Mutating a nanobody against lysine-specific demethylase 6A

The starting design was a nanobody modelled against a mostly helical surface of lysine-specific demethylase 6A from Polyphaga, with its CDR3 loop at the centre of the interface. The target sequence may represent just one domain of the protein. All structures and effects on binding described here were computed with a model, and none was measured.

Target sequence: MSKTTSRAEDTDDISMTAQELHVLSELDSRQYGFLLLNLPENSKKKALVQKAVKYLQMMVVQARRQQKVQNENEPNNCQMKNISIDPKTWVKLGHFHLLLEDYRKALSAYQMFYKTQAENHWQDTTFLYGLGLVYFHFNAFQW

Starting nanobody: EVQLVESGGGVVQPGGSLRLSCVASRIGYTIDIMAWYRQTPGNQRDWLATIISPSNIDYADSVKGRFTVSRDNAKNTVYLQMNSLRPEDTALYYCRDYLFDYWGQGTLVTVSS

Modelled complex:
């Protein structure tokens, strides 16, 4: 009788339909201020963005689990740098948190992207715009 | 910058218990996926546990059954309950924001007779 699992029942079982992925692919920092997810009429889209955040978080968790196993299997090639996670994961987390108006988490995610893309981040206009919006928020409000 | 603050470290006898706490110092930052590590001098930090959600917690084999991670969302705090402590558990204990790599300064646990 397996009534409980030690898994995150909501995050480990997250799957996305093709339609959901398409909607999410159109969302980035440029929708901030126009797409107001906290309004009741946007509750379905807000839930989708929240689902996407949990999905991306699990991708990071799984990558870090795999990196730990990799480091133990290759001890003489142990690197002290951050684990190898697709940088787009971080920028998408940044955009989605920004659209949810979680500015601290948006900043944190954008900073992770910056750390992995130090020479190339200047080429990502939606990243630059989103980061600017976050900094404007903190300069205009008490954070 | 988000700062994590560990507390609850101290000196205990073998077989004793301690409860460590970790909070985020930045107002408005809600902790989420959190991890505990420990470090002895001259060694890398050892992963101990990650709380992904209240029902999904990973433990290292070395502490499974003795250590328990929990979280109090109302206090924005994650805990490490350490039971049946052994001298080899003596270390500097760190919490970590598992997604964004924020670390605390650590709290020292000494297990000695």
């Amino acid at each position: 009788m397996s009534k409980t699992t030690s898994r995150a029942e909501d995050t480990d079982d997250i799957s996305m339909t093709a339609q959901e992925l398409h909607v999410l692919s159109e969302l980035d920092s440029r929708q901030y201020g126009f797409l107001l997810l906290n309004l009741p009429e946007n509750s379905k889209k807000k839930a989708l963005v929240q689902k996407a955040v949990k999905y991306l978080q699990m991708m990071v968790v799984q990558a870090r689990r795999q990196q730990k196993v990799q480091n133990e299997n290759e001890p003489n090639n142990c690197q002290m740098k951050n684990i190898s996670i697709d940088p787009k994961t971080w920028v998408k987390l940044g955009h989605f948190h920004l659209l949810l108006e979680d500015y601290r988490k948006a900043l944190s995610a954008y900073q992770m992207f910056y750390k992995t893309q130090a020479e190339n981040h200047w080429q990502d206009t939606t990243f630059l715009y989103g980061l600017g919006l976050v900094y404007f928020h903190f300069n205009a409000f008490q954070w | 910058e988000v700062q994590l603050v560990e507390s609850g470290g101290g000196v205990v006898q073998p077989g004793g218990s301690l409860r460590l706490s970790c909070v985020a110092s930045r107002i408005g930052y809600t902790i989420d996926i959190m991890a505990w590590y420990r470090q002895t001098p001259g060694n890398q930090r050892d992963w101990l546990a990650t709380i992904i959600s209240p029902s999904n917690i990973d433990y290292a084999d070395s502490v499974k059954g003795r250590f328990t991670v929990s979280r109090d969302n109302a206090k924005n705090t994650v805990y490490l309950q350490m039971n049946s402590l052994r001298p080899e558990d003596t270390a500097l204990y760190y919490c970590r924001d598992y997604l964004f790599d924020y670390w605390g300064q650590g709290t020292l646990v000494t297990v000695s007779s």

Residues are numbered sequentially along each chain, without an antibody numbering scheme. In CDR3, Tyr98 and Leu99 lay along the target helix carrying Gln57, Val60, Val61 and Arg64, Asp101 paired with that arginine, and Phe100 and Tyr102 reached the region around target Ser108. CDR1 touched target Arg104 and Lys105 as well as Gln57 and Val61, while CDR2 met target Val61 and Arg65. Each candidate was made from the running best, initially this design, and compared with it.

The first candidate carried D58E in CDR2, where Asp58 formed a salt bridge with target Arg65. The predicted effect was strongly negative, and the nanobody could no longer be placed with confidence. Glutamate keeps the charge and adds a methylene, which may have misplaced the carboxylate, but without a reliable structure the cause remained unclear.

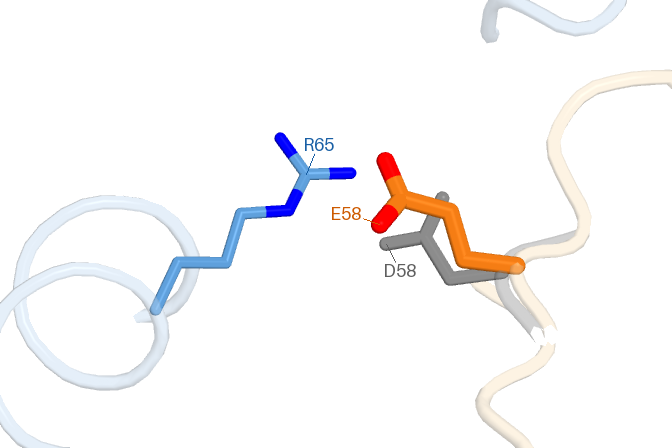
D58E overlaid on the earlier pose beside target Arg65, with the old side chain gray, the new one orange and the target blue. In every panel, a dashed line is a polar contact in that particular model; some don't hold up in repeat predictions, and the text doesn't count them.

F100Y changed the CDR3 phenylalanine that rested against target Trp90, Lys105, Ser108 and Ala109. This candidate was predicted to bind more tightly and became the running best. Tyr100 kept those contacts and added a hydrogen bond to target His97. The hydroxyl probably helped by reaching a polar partner while leaving the ring's packing intact.

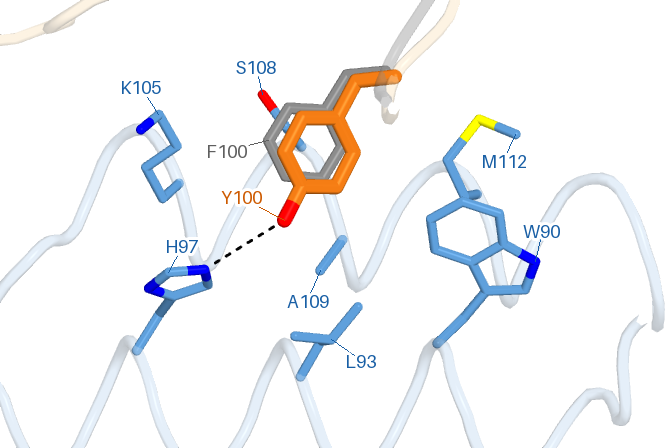
F100Y among target Trp90, His97, Lys105, Ser108 and Ala109.

G28Y/I52F/Y98W altered all three loops. Gly28 only grazed the target near Arg104, Ile52 lay against target Met58 and Val61, and Tyr98 covered target Val61 and Arg64, with a backbone hydrogen bond to the latter. The result was a large predicted loss. Tyr28 remained peripheral, Phe52 exchanged target Met58 for Arg65, and Trp98 kept the same partners. Elsewhere, the nanobody lost the Ile33 contact with target Val61 and the Tyr100 bond to target His97. The added bulk may have disturbed the fit, though no single mutation could be blamed.

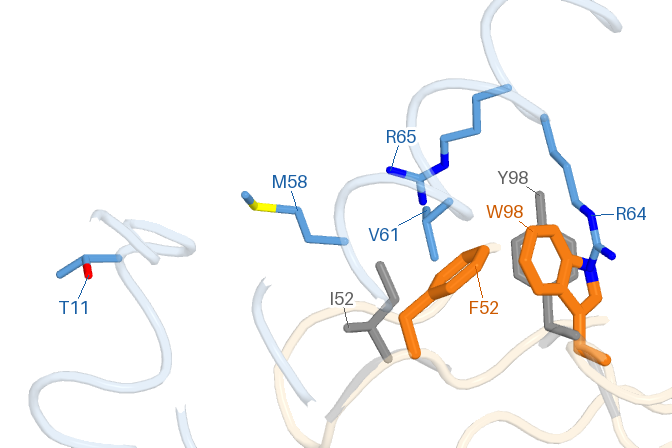
Y98W and I52F near target Met58, Val61, Arg64 and Arg65.

D101Q put a neutral amide in place of the CDR3 aspartate that paired with target Arg64. It was predicted to diminish binding sharply, and no dependable pose emerged. The nanobody's own Arg96 also lay near that target arginine, so the acid may have been offsetting repulsion between two positive charges.

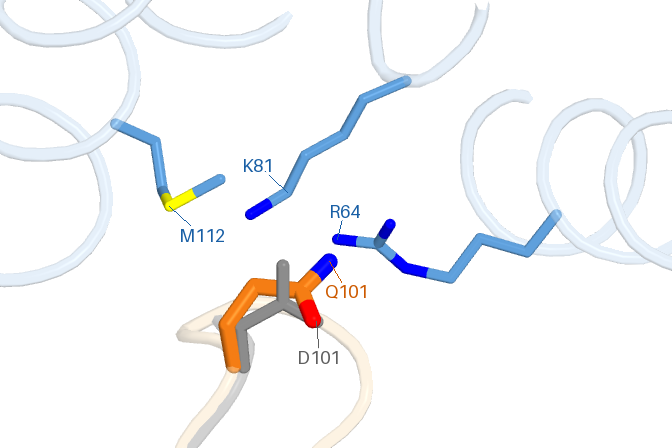
D101Q overlaid on the earlier pose, with target Arg64, Lys81 and Met112.

D101W replaced the same salt-bridging aspartate with a large aromatic group. This candidate was predicted to bind far more weakly, and its placement was also uncertain. The similar results from two very different neutral side chains suggested that aspartate's charge, its small size or both mattered here.

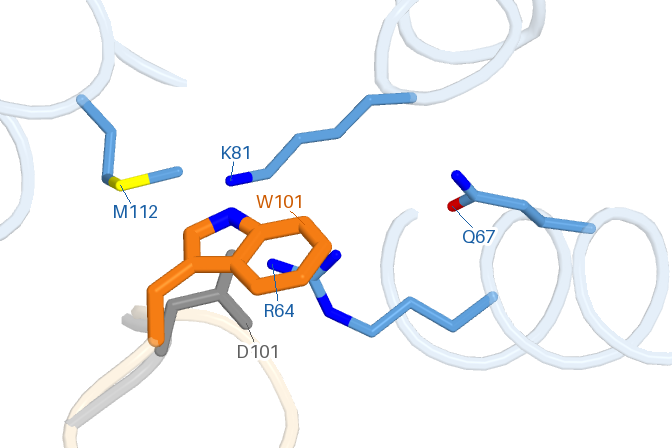
D101W overlaid on the earlier pose, with target Arg64, Gln67, Lys81 and Met112.

Y98Q exchanged the CDR3 ring lying over target Val61 and Arg64 for a flexible polar side chain. The predicted effect was negative. Gln98 preserved the backbone hydrogen bond to target Arg64 but lost the packing, which suggested that the ring had contributed by covering the valine and the long arginine side chain.

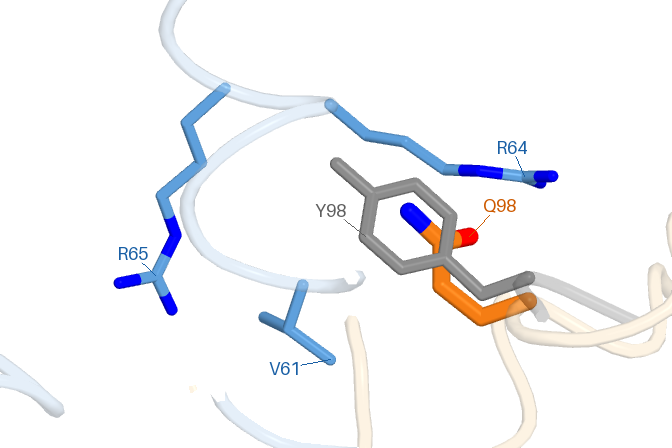
Y98Q beside target Val61, Arg64 and Arg65.

Y98L offered the same target pair, Val61 and Arg64, a branched hydrocarbon instead of tyrosine. A predicted loss followed. Leu98 retained both the packing partners and the backbone bond, but the nanobody shifted, gaining CDR3 contacts with target Arg64 and Met112 while losing CDR1 packing against target Arg104 and Lys105. Hydrophobicity alone apparently could not substitute for the shape of tyrosine.

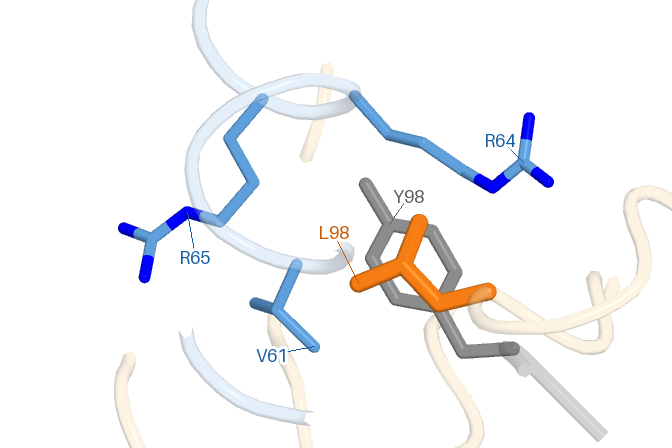
Y98L beside target Val61, Arg64 and Arg65.

D58Y returned to the CDR2 aspartate that paired with target Arg65. Predicted binding was essentially unchanged, and the F100Y design remained the running best. Tyr58 lay against the arginine, so ring packing may have compensated for the missing salt bridge. Since tyrosine was tolerated and glutamate was not, charge alone did not explain this position.

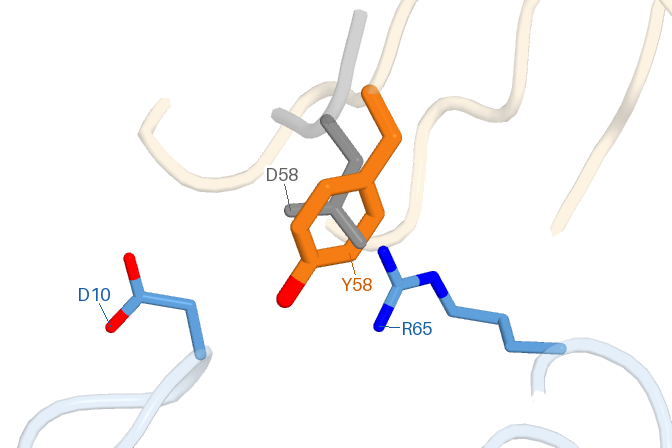
D58Y with target Asp10 and Arg65.

Y98A reduced the side chain covering target Val61 and Arg64 to a methyl group. The predicted loss was large. Only the backbone hydrogen bond to target Arg64 survived at this position. Alanine offers less surface than glutamine or leucine, which plausibly explained its greater cost.

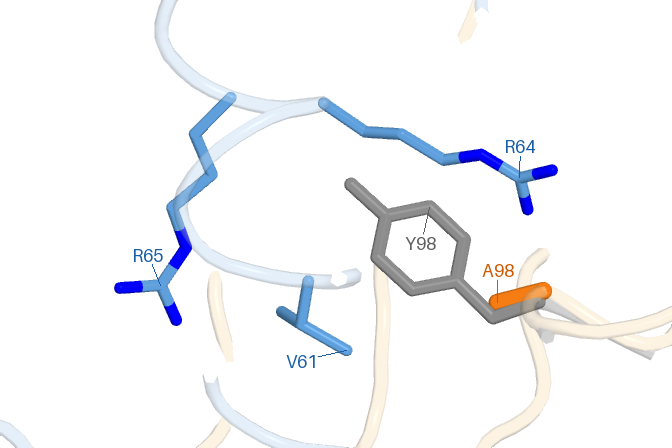
Y98A beside target Val61, Arg64 and Arg65.

L99N changed the next CDR3 residue, a leucine that sat against target Gln57 and Val60 and made a backbone hydrogen bond to target Arg64. The candidate was predicted to bind much more weakly. Asn99 still touched the first two residues, but the backbone bond disappeared. An amide is costly to remove from water and probably suited this partly nonpolar site poorly.

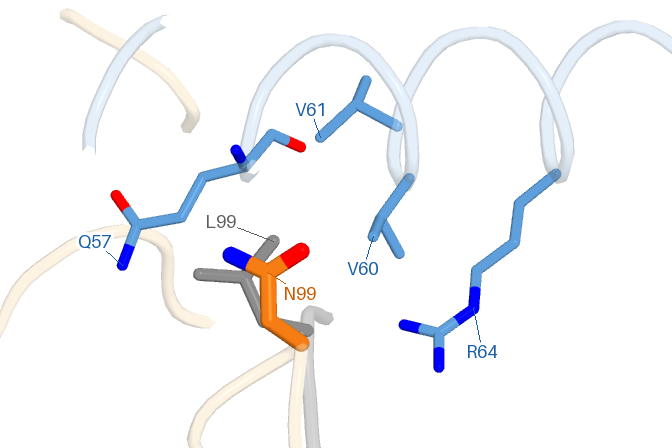
L99N among target Gln57, Val60, Val61 and Arg64.

Y29L/I33P/Y102P changed two CDR1 residues and one in CDR3. Tyr29 had leaned on target Lys105 and Ile33 on target Val61, while Tyr102 both packed against and hydrogen-bonded to target Ser108. Together the mutations were predicted to diminish binding greatly, leaving no trustworthy pose. Proline restricts the backbone and lacks an amide hydrogen, so the loops may have been distorted, although the individual effects could not be separated.

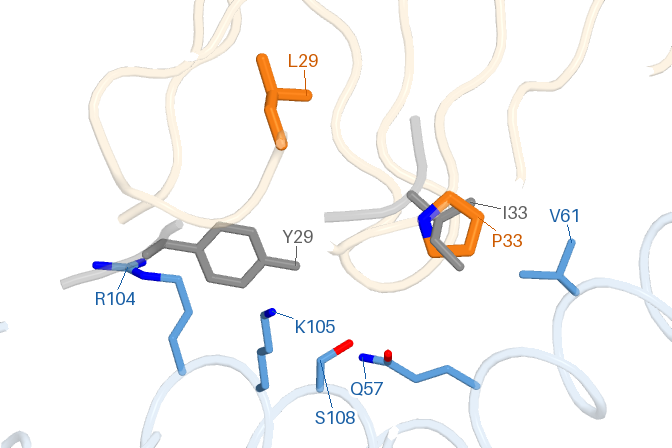
I33P and Y29L with target Gln57, Val61, Arg104, Lys105 and Ser108.

Next came D32S/L99M/D101Q. In the running best, Asp32 of CDR1 made a salt bridge to target Lys54 and a hydrogen bond to target Gln57, while Leu99 and Asp101 engaged target Gln57, Val60 and Arg64 between them. The predicted effect was strongly negative. The nanobody adopted a different pose, with Ser32 against target Tyr55 and Met59, Met99 against target Tyr55 and Leu56, and Gln101 against target Ser25. Removing both acids may have released it from its basic site, but D101Q had been damaging alone, so little could be concluded about the other mutations.

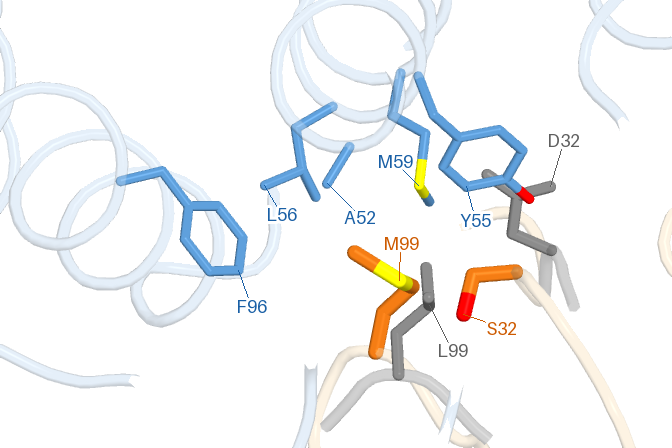
L99M and D32S near target Tyr55, Leu56 and Met59, with the earlier nanobody overlaid on the new pose.

D32K/S53Y/L99S reversed the charge facing target Lys54, enlarged a CDR2 serine that only brushed target Glu9, and shortened the leucine beside target Gln57 and Val60. This gave a large predicted loss, and the complex could not be modelled reliably. Repulsion between lysines and the removal of nonpolar packing were both plausible causes, though neither was isolated.

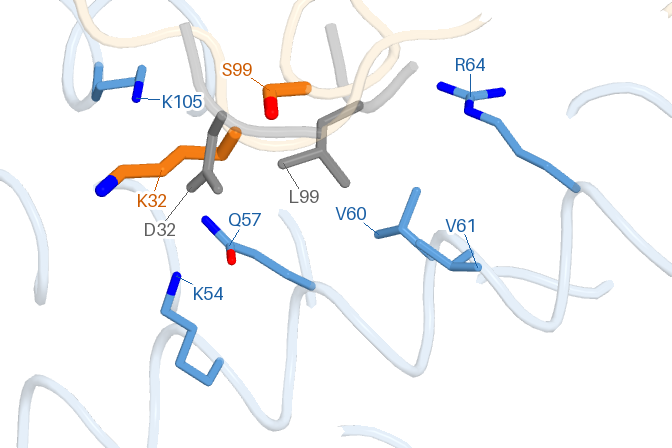
L99S and D32K overlaid on the earlier pose, with target Lys54, Gln57, Val60 and Arg64.

G28P/S55G/Y59H involved Gly28 in CDR1, which skimmed target Asp102 and Arg104, and Ser55 and Tyr59 in CDR2, which had no consistent target partners. The combination was predicted to boost binding, and all three mutations joined F100Y in the running best. Pro28 lightly touched target Arg104, Gly55 grazed target Glu9, and His59 made no lasting contact.

The clearer changes occurred elsewhere. The nanobody's Arg26 no longer sat beside target Arg104, and Ile27 packed there instead. Its Arg96 and Asp101 gained packing against target Arg64 and Met112, respectively, while its Asp32 lost the hydrogen bond to target Gln57. Proline and glycine alter backbone preferences, so a loop adjustment that relieved charge repulsion was a reasonable explanation, but the gain could be credited only to the set.

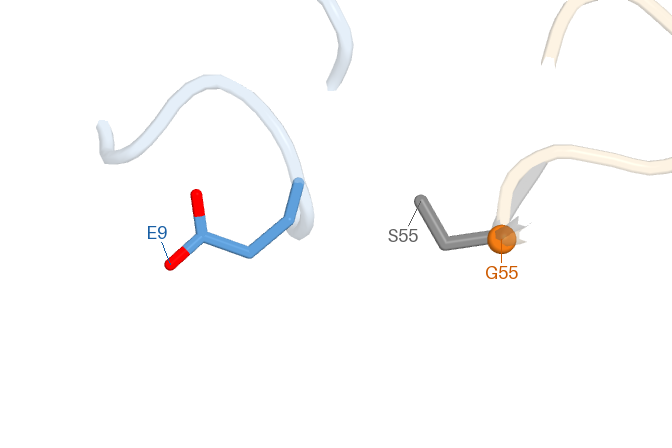
S55G near target Glu9.

L99I moved the branch point of the CDR3 side chain lying against target Gln57 and Val60. The predicted effect was positive, and the mutation was kept. Ile99 preserved those contacts and the backbone bond to target Arg64 while also reaching target Trp90, and its neighbour Tyr100 gained a hydrogen bond to target Gln57. Isoleucine probably fitted the site more closely while supplying the nonpolar character that asparagine had lacked.

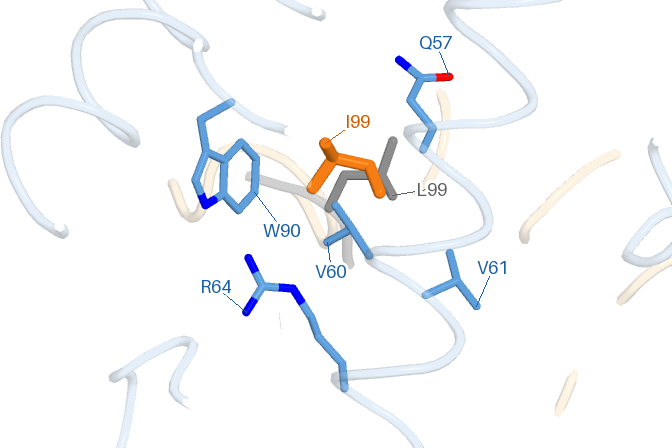
L99I among target Gln57, Val60, Val61, Arg64 and Trp90.

The best design overall thus carried G28P/S55G/Y59H/L99I/F100Y. It was predicted to bind far more tightly than the starting nanobody, with a confidently modelled interface.

Final nanobody: EVQLVESGGGVVQPGGSLRLSCVASRIPYTIDIMAWYRQTPGNQRDWLATIISPGNIDHADSVKGRFTVSRDNAKNTVYLQMNSLRPEDTALYYCRDYIYDYWGQGTLVTVSS

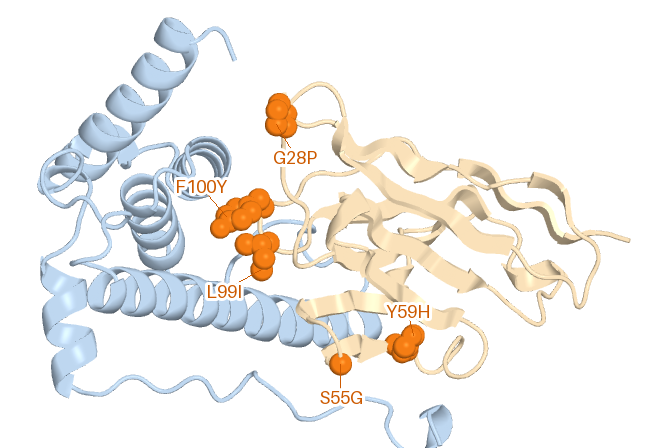
The final complex, with the target pale blue, the nanobody pale orange and the side chains that differ from the start as orange spheres.

Against this target, the predictions favored an interface carried by CDR3. They preferred tyrosine at position 98 over target Val61 and Arg64, nonpolar isoleucine at 99 against target Val60 and Trp90, and tyrosine at 100 to combine packing with hydrogen bonds to target Gln57 and His97. They also favored aspartate at 101, although in the final model it packed against target Met112 and its earlier salt bridge was no longer evident.

Around this core, the nanobody's Asp32 and Asp58 complemented target Lys54 and Arg65, with tyrosine an acceptable alternative at 58, and peripheral loop mutations helped as a group. The predictions argued against smaller side chains at 98, a polar one at 99, neutral replacements at 101 and glutamate at 58. Less certainly, because they appeared only in combinations, extra bulk around target Val61, removal of the acid at nanobody position 32, and prolines at 33 and 102 were also disfavored.